The target is dihydroneopterin aldolase from Chitinophagaceae.

Target sequence: MEAVMQIELQKIRLYGYHGFDAGEEIVGGEYEVNILTSYIPVDIVINKIEETIDYTVLLEVVKQRMERPTLLLETLATEIASEIIAKFSIVTAVEISIYKLHPPIENFQGSVGVTYKVKR

Starting minibinder, the first template: MKLLTAEEEKRAINMIKKYPKESAKRILEFHYEKEKAMKEEGMEGSEEYRLTQQAIRILEKVIAQ

In silico complex, binder last:
Amino acid sequence: MEAVMQIELQKIRLYGYHGFDAGEEIVGGEYEVNILTSYIPVDIVINKIEETIDYTVLLEVVKQRMERPTLLLETLATEIASEIIAKFSIVTAVEISIYKLHPPIENFQGSVGVTYKVKR
Amino acid sequence: MKLLTAEEEKRAINMIKKYPKESAKRILEFHYEKEKAMKEEGMEGSEEYRLTQQAIRILEKVIAQ
């Protein structure tokens, strides 16, 4: 039997002052962050916090990094993923997506973003 | 970030005019909520409060046009 457990934080809404555009630096924007972490369970029954990934720690990693203004979303994604891997030895994979919900693009009503996937 | 001069503020208004109006309105709503929360915490003397007020002024001018 091969099992993979995934711990997800979806639709984390955060405000930040990231980007190349000088308007973004001044007024900022709203971001959506999604995180999926994977690990291989040691046992079929998981009863202890040490046997899994504490999602409150995942959230704090995201919140702290997103508080620092950064030019590229790619940089945010790779650094958050790297910190998660460093903090959780059981993590075998991380997928993170980061979206600007109100990008400064004329005549555009969507979001723009990056997705970064990394395996141990 | 530091407070913008009057000239820098004029340039910021021109840059932010390019945002879709709905995006500018959503961003303005965020700053109104931020300002309200800061008032409730007694932070009206802080630099962060003054920056929030400046962002509000810029966004209000953009939306009025």

Every structure and every binding outcome described here is computed, and none has been measured.

The first variant carries Tyr19Ile + Pro20Ile + Ile27Asn. In the template, binder Tyr19 lies in the loop between helices 1 and 2, against target Gly23 and Pro104, and hydrogen-bonds to the backbone of target Glu24. Its neighbor Pro20 makes only marginal contact with target Pro103, Ile105, Phe108 and Gln109, while Ile27, on helix 2, rests on target Val27. For the binder carrying all three substitutions, association with the target is predicted to be strongly disfavored relative to the template, which is retained. The model finds no reliable placement for the variant. Asn27 may contribute by setting a polar amide against an aliphatic valine, but the three changes cannot be separated.

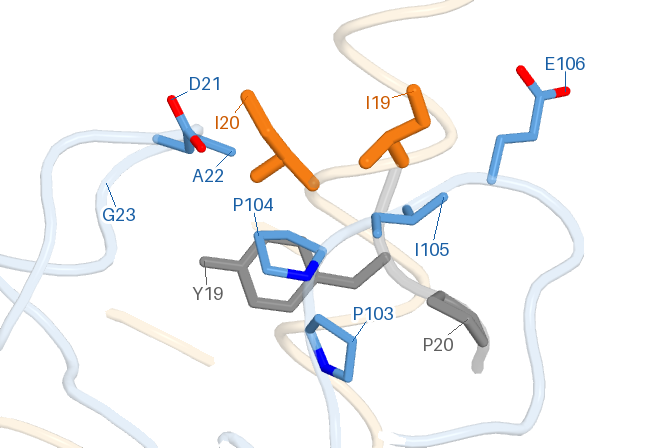
Close-up of Tyr19Ile and Pro20Ile, with the old side chains in gray, the new ones in orange and target residues Asp21, Ala22, Gly23, Pro103, Pro104, Ile105 and Glu106 in blue. Here and below, any dashes link polar atoms that lie close in one sampled model; the text follows the consensus of the predictions, so the two can differ.

The next variant combines Ile16His + Arg26Leu + Lys34Tyr. Binder Ile16, on helix 1, contacts target Gly23 and Val27. On helix 2, Arg26 touches target His102 but sits near the like-charged target Arg13, and Lys34 hydrogen-bonds to target Tyr17. With the template as the baseline, this set is predicted to lower affinity for the target by a large margin, so the template stands. Again no dependable pose emerges. Exchanging aliphatic Ile16 for a more polar imidazole beside Val27 is one plausible cost, though the set does not isolate it.

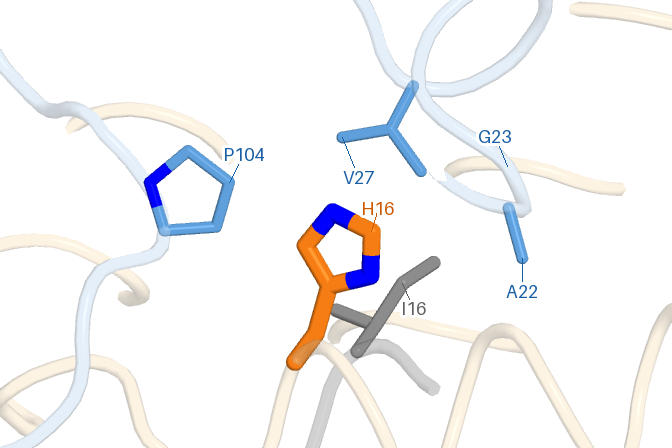
Close-up of Ile16His, with target residues Ala22, Gly23, Val27 and Pro104.

Lys18Arg changes a residue on helix 1 that, in the template, only grazes target Glu106. Predicted standing of Lys18Arg against the template: it matches it, and the template is kept. Arg18 forms a salt bridge with target Asp21 and a hydrogen bond to the backbone of target Pro104. Both basic side chains appear to suit this acidic edge, but the added contacts bring no predicted gain.

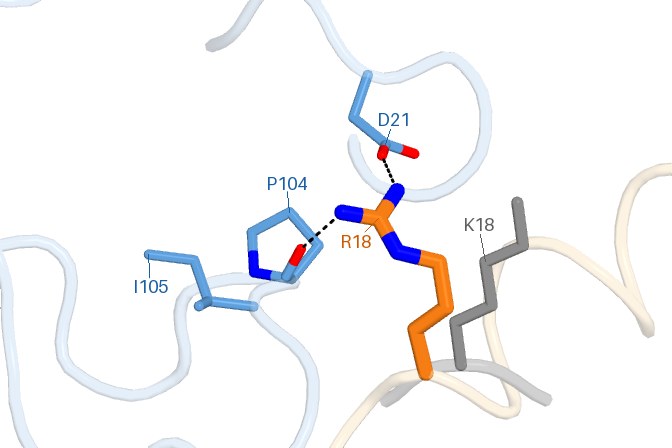
Close-up of Lys18Arg, with target residues Asp21, Pro104 and Ile105.

Ile27Val trims the helix 2 side chain that rests on target Val27. For the binder carrying Ile27Val, association with the target is predicted to be disfavored relative to the template, which remains in place. The variant has no confidently modelled pose, so its contacts cannot be read. Valine is shorter than isoleucine by one carbon, and the likely cost is reduced hydrophobic reach.

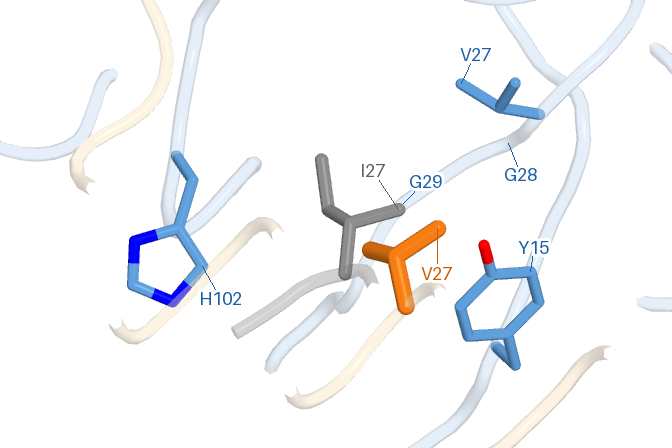
Close-up of Ile27Val, with target residues Tyr15, Val27, Gly28, Gly29 and His102.

Ala12Ser alters a helix 1 residue that makes only slight contact with target Ile26. With the template as the baseline, Ala12Ser is predicted to raise affinity for the target, and this variant becomes the new template. Ser12 touches Ile26 no more than Ala12 does. Elsewhere, binder Lys18 gains a salt bridge with target Asp21 and contact with Pro104, while Tyr19 loses its hydrogen bond to the backbone of Glu24. These shifts do not clearly explain the improvement, since a similar salt bridge from Arg18 brings none.

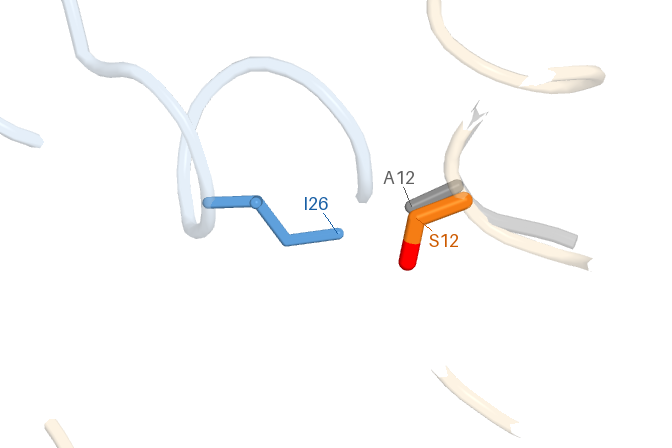
Close-up of Ala12Ser, with target residue Ile26.

Leu4Val + Glu22Met + Phe30Ile comes next. Binder Leu4, in the N-terminal loop, contacts target Ile26; Glu22, on helix 2, has no steady target contact; Phe30, also on helix 2, lies against target Tyr15. Predicted standing of this set against the template: it underperforms it, and the template is unchanged. Val4 loses the contact with Ile26, Met22 finds no steady partner, and Ile30 touches both Tyr15 and Glu30. Binder Lys34 also gains a hydrogen bond to target Tyr17. The shorter side chain at position 4 and the lost aromatic ring at position 30 are both possible causes, and the set does not tell them apart.

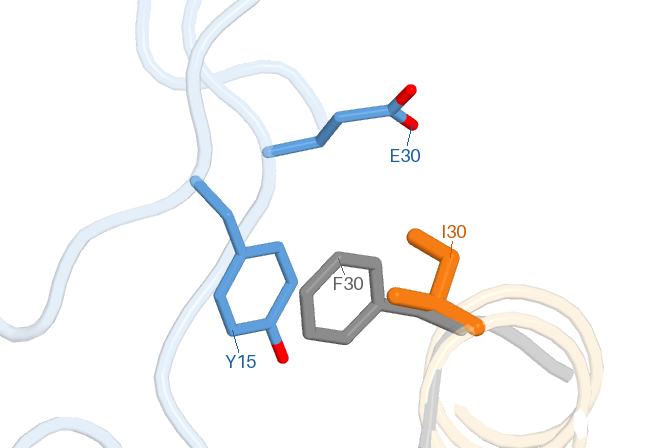
Close-up of Phe30Ile, with target residues Tyr15 and Glu30.

Arg26Lys exchanges one basic residue for another on helix 2. Arg26 forms a salt bridge with target Glu30 and contacts target His102. For the binder carrying Arg26Lys, association with the target is predicted to be on par with the template, which is retained. Lys26 keeps the His102 contact but not the salt bridge, and binder Ile16 loses its contact with Gly23. Retained positive charge near Glu30 may be enough here, even without a defined salt bridge.

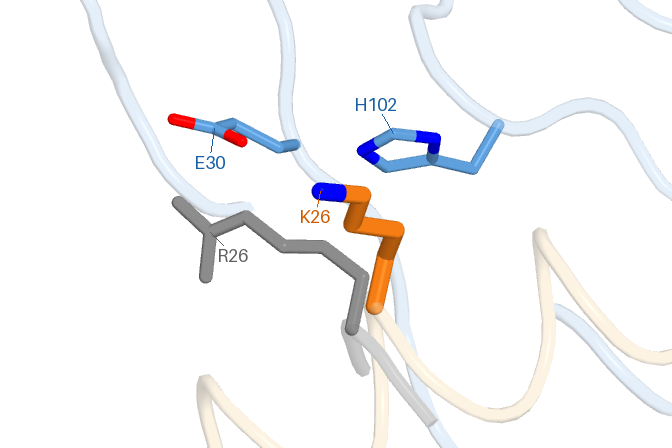
Close-up of Arg26Lys, with target residues Glu30 and His102.

Leu4Phe + Tyr19Leu + Ala55Lys changes both loops and helix 3. Binder Leu4 contacts target Ile26, Tyr19 contacts target Val27, Pro103 and Pro104, and Ala55 only grazes Ile26 and Val27. With the template as the baseline, this set is predicted to raise affinity for the target by a large margin, and it becomes the new template. Phe4 stays on Ile26, Leu19 contacts His102 and Pro104, and Lys55 both touches Ile26 and hydrogen-bonds to its backbone. Binder Glu8 gains contact with Ile26 and Arg11 with Ala22, while Met15 trades Ala22 for Asp21; Met1 and Ile16 lose their contacts with Glu25 and Gly23. Larger side chains at positions 4 and 55 may cover Ile26 better, but the gain belongs to the set as a whole.

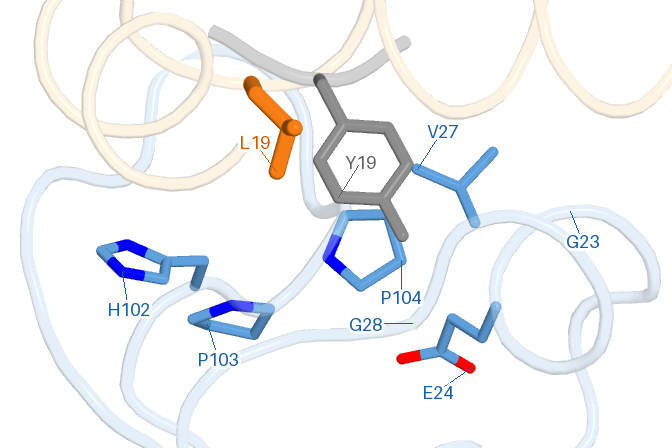
Close-up of Tyr19Leu, with target residues Gly23, Glu24, Val27, Gly28, His102, Pro103 and Pro104.

Ile27Pro returns to helix 2, where Ile27 now contacts target His102. Predicted standing of Ile27Pro against the template: it underperforms it by a wide margin, and the template stays. No trustworthy pose is obtained. Proline lacks the backbone NH used in helical hydrogen bonding, so disruption of helix 2 is the likely reason.

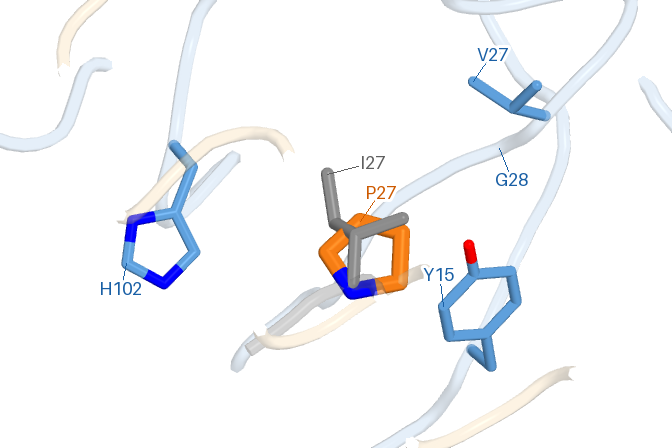
Close-up of Ile27Pro, with target residues Tyr15, Val27, Gly28 and His102.

Lys55Ala reverses one of the recent substitutions on its own, removing a side chain that touches target Ile26 and hydrogen-bonds to its backbone. For the binder carrying Lys55Ala, association with the target is predicted to be disfavored relative to the template, which is kept. Ala55 only brushes Ile26 and Val27. Binder Phe4, Ile16 and Arg26 gain contacts with Glu25, Val27 and Glu30, while Glu8 loses Ile26, Met15 loses Val27 and Lys18 loses its salt bridge with Asp21. With gains and losses spread this widely, the contacts do not single out a cause.

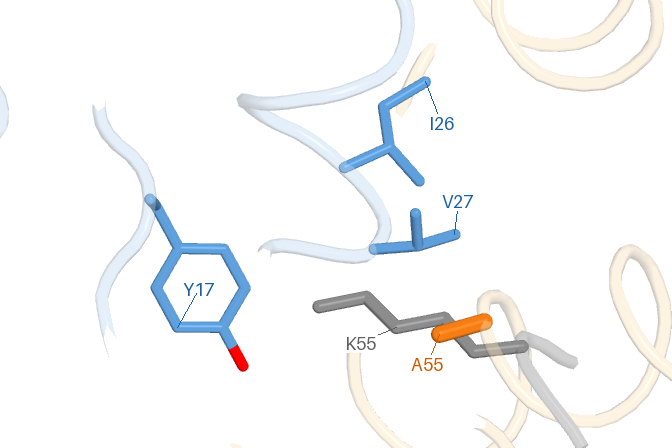
Close-up of Lys55Ala, with target residues Tyr17, Ile26 and Val27.

Met15Ile alters the middle of helix 1, where Met15 touches target Asp21, Gly23, Glu24, Val27 and Pro104. With the template as the baseline, Met15Ile is predicted to lower affinity for the target, so the template stands. Ile15 keeps every one of those contacts except Val27, which binder Ile16 now touches instead. Arg11 loses Ala22, and Lys18 loses its salt bridge with Asp21. Isoleucine's shorter reach is a reasonable explanation.

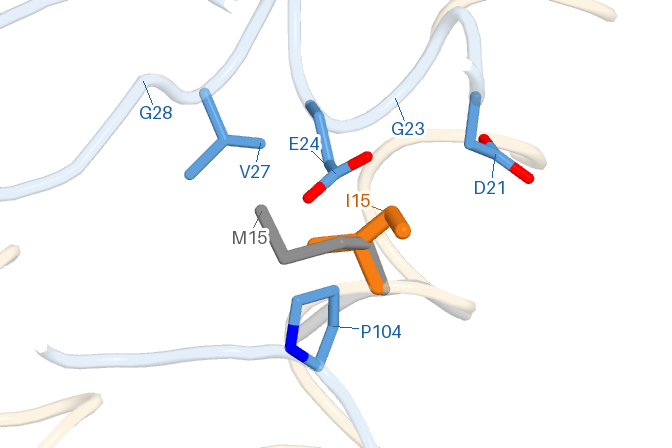
Close-up of Met15Ile, with target residues Asp21, Gly23, Glu24, Val27, Gly28 and Pro104.

Ser12Leu + Ser23Tyr + Arg26Gln spans helices 1 and 2. Binder Ser12 lightly touches target Gly23, Ile26 and Val27. Ser23 contacts and hydrogen-bonds to target His102. Arg26 also contacts His102 and pairs with Glu30, although the like-charged target Arg13 is near. Predicted standing of this set against the template: it falls far below it, and the template is unchanged. The variant has no reliable pose. Tyrosine's bulk in place of a small serine beside His102 may be a factor, but the other two changes could matter as well.

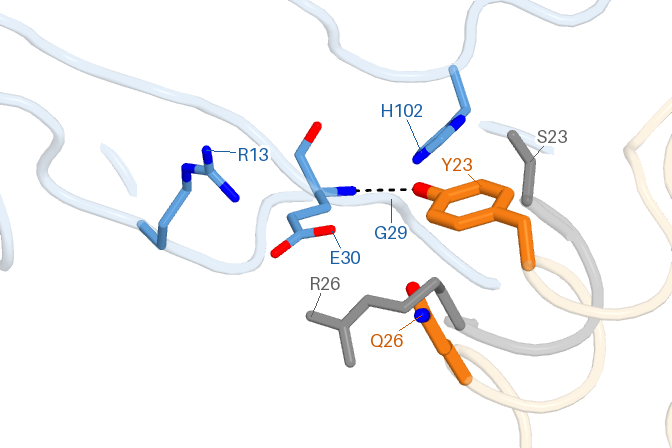
Close-up of Ser23Tyr and Arg26Gln, with target residues Arg13, Gly29, Glu30 and His102.

Ser23His tests a single change at the helix 2 position that contacts and hydrogen-bonds to target His102. For the binder carrying Ser23His, association with the target is predicted to be strongly disfavored relative to the template, which is retained. The model again gives no confident placement. Histidine can also hydrogen-bond, so its greater size is the more likely problem.

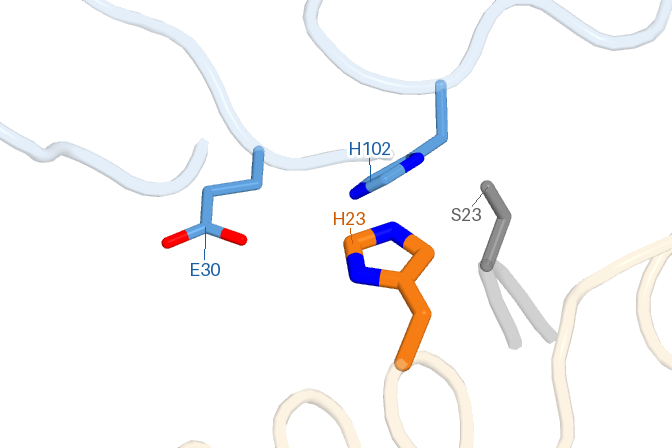
Close-up of Ser23His, with target residues Glu30 and His102.

Lys18Trp replaces the helix 1 lysine that now pairs with target Asp21 and contacts Pro104 and Glu106. With the template as the baseline, Lys18Trp is predicted to lower affinity for the target by a large margin, and the template remains. No confident pose supports the variant. Tryptophan is bulky and has no positive charge to offer Asp21, which probably makes it a poor match for this acidic edge.

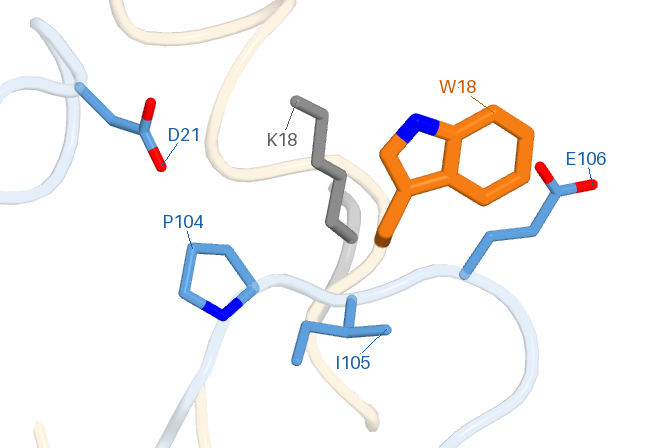
Close-up of Lys18Trp, with target residues Asp21, Pro104, Ile105 and Glu106.

Phe4Trp + Leu19Tyr + Ile27Leu changes three hydrophobic contacts: binder Phe4 with target Ile26, Leu19 with His102 and Pro104, and Ile27 with His102. Predicted standing of this set against the template: it is far weaker, and the template is kept. Its pose is not confidently resolved. Altered side-chain size or shape at any of the three positions could be responsible, and the combination does not show which.

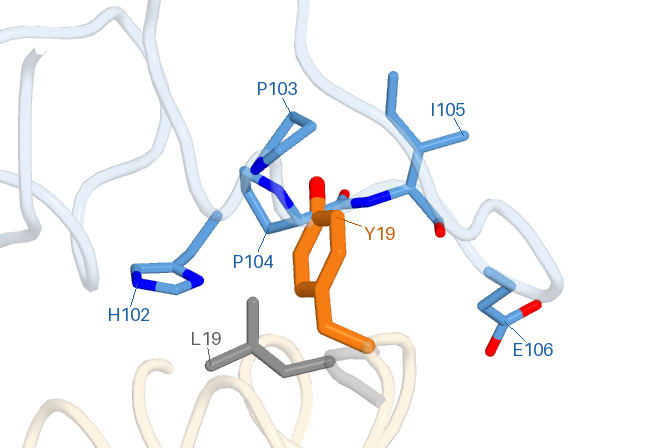
Close-up of Leu19Tyr, with the variant laid onto the earlier design's pose and target residues His102, Pro103, Pro104, Ile105 and Glu106.

Lys55Thr replaces the helix 3 lysine that touches target Ile26 and hydrogen-bonds to its backbone. For the binder carrying Lys55Thr, association with the target is predicted to be on par with the template, which stays. Thr55 only skims Ile26 and Val27, while binder Ile16 gains contact with Val27 and Lys34 a hydrogen bond to Tyr17. These gains may compensate, which suggests that the lysine's own contacts are not indispensable.

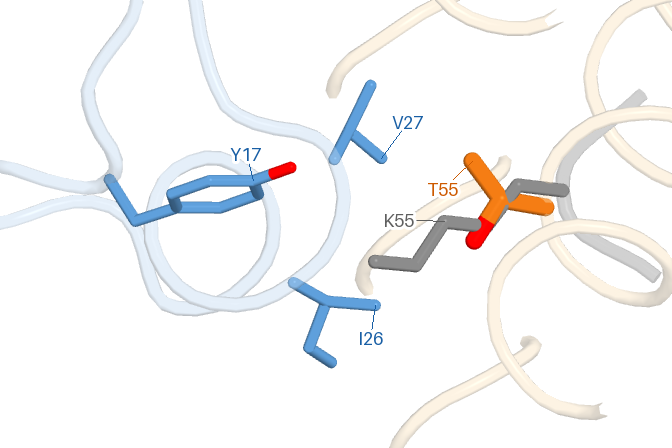
Close-up of Lys55Thr, with target residues Tyr17, Ile26 and Val27.

Glu8Gln neutralizes a helix 1 residue that contacts target Ile26. With the template as the baseline, Glu8Gln is predicted to keep affinity for the target unchanged, and the template is retained. Gln8 makes the same contact. The two side chains are similar in size, and the charge appears to matter little against an aliphatic neighbor.

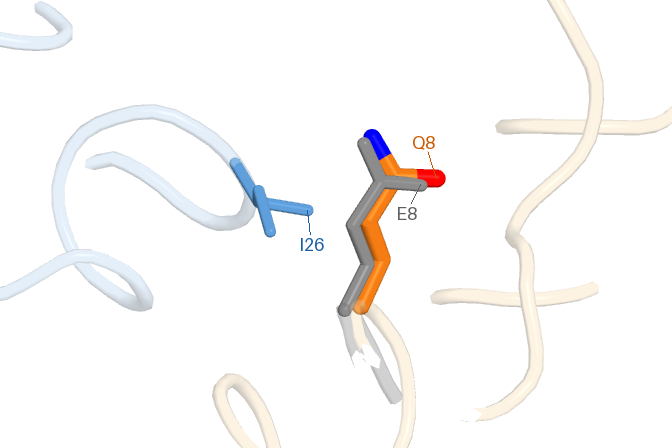
Close-up of Glu8Gln, with target residue Ile26.

Ser23Leu places an aliphatic side chain where Ser23 contacts and hydrogen-bonds to target His102. Predicted standing of Ser23Leu against the template: it underperforms it by a large margin, and the template is unchanged. The binder adopts a different predicted pose, in which Leu23 makes only faint contact with target Tyr15. Leucine is larger than serine and cannot form the hydrogen bond, so the original arrangement is probably hard to keep.

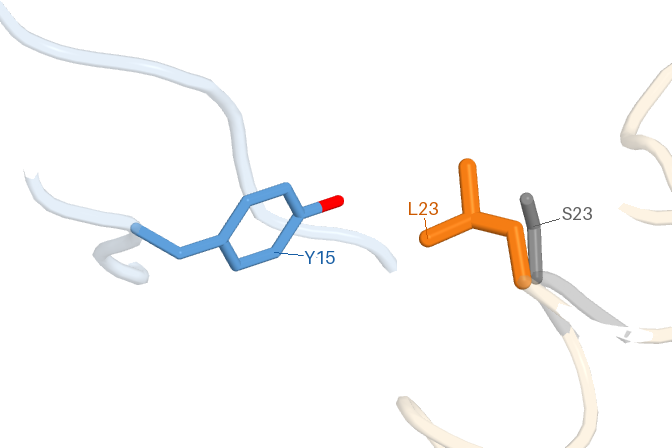
Close-up of Ser23Leu, with the old binder laid onto the new pose and target residue Tyr15.

Met15Tyr revisits the center of helix 1, where Met15 touches target Asp21, Gly23, Glu24, Val27 and Pro104. For the binder carrying Met15Tyr, association with the target is predicted to be favored over the template, and the variant is carried forward. Tyr15 keeps all five contacts and adds a hydrogen bond to the backbone of target Gly28. A long aromatic side chain with a polar hydroxyl plausibly suits this mixed surface.

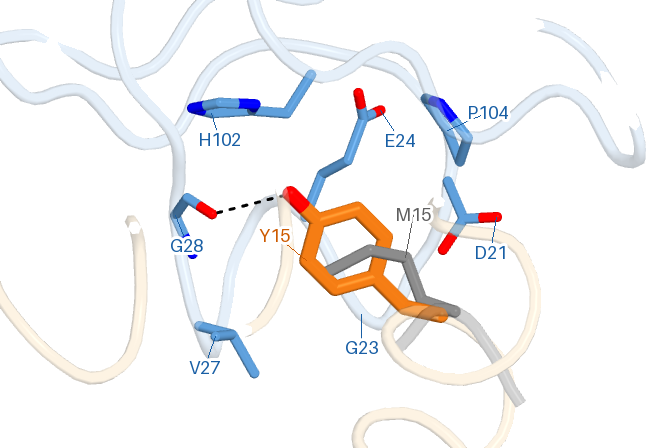
Close-up of Met15Tyr, with target residues Asp21, Gly23, Glu24, Val27, Gly28, His102 and Pro104.

This last variant is the overall best. It carries Leu4Phe + Ala12Ser + Met15Tyr + Tyr19Leu + Ala55Lys and is predicted to bind far better than the starting design, through a confidently modelled interface.

Best design: MKLFTAEEEKRSINYIKKLPKESAKRILEFHYEKEKAMKEEGMEGSEEYRLTQQKIRILEKVIAQ

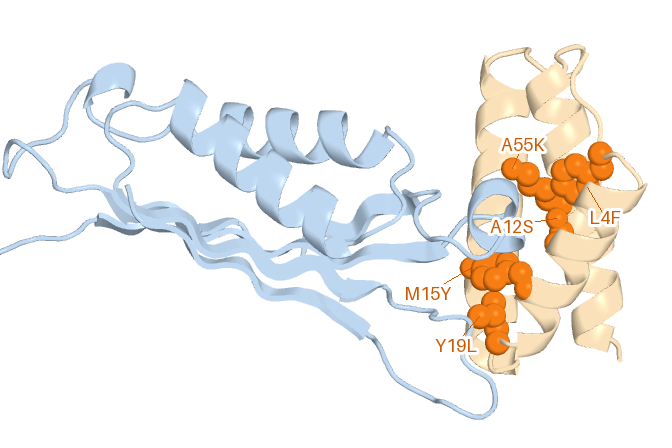
The whole final complex, with the target in pale blue, the binder in pale orange and the side chains that differ from the start as orange spheres.

Taken together, the predictions favor a binder that covers target residues 21 to 28 with helix 1 and target His102 with helix 2. Position 15 carries much of the first surface and favors a long side chain: tyrosine ranks above methionine, and methionine above isoleucine. Position 18 favors a basic residue near Asp21; lysine and arginine perform alike, while tryptophan is strongly disfavored.

On helix 2, position 23 favors a small serine beside His102. Histidine and leucine each fail there alone, and tyrosine fails within a set. Position 27 favors isoleucine: valine is worse and proline much worse, while asparagine and leucine appear only in unsuccessful combinations. Position 26 accepts either arginine or lysine. Phenylalanine at position 30 is best kept against Tyr15, although its replacement was tried only alongside other changes.

Around target Ile26, phenylalanine at position 4 and leucine at position 19, nearer His102 and Pro104, arrive in a strongly favorable set, so their separate contributions remain unknown. Position 55 accepts lysine or threonine but disfavors alanine. Position 8 tolerates glutamate or glutamine, and serine at position 12 helps for reasons the contacts leave unclear. The main things to avoid are bulk at position 23, proline at position 27, loss of the basic group at position 18 and a shortened side chain at position 15.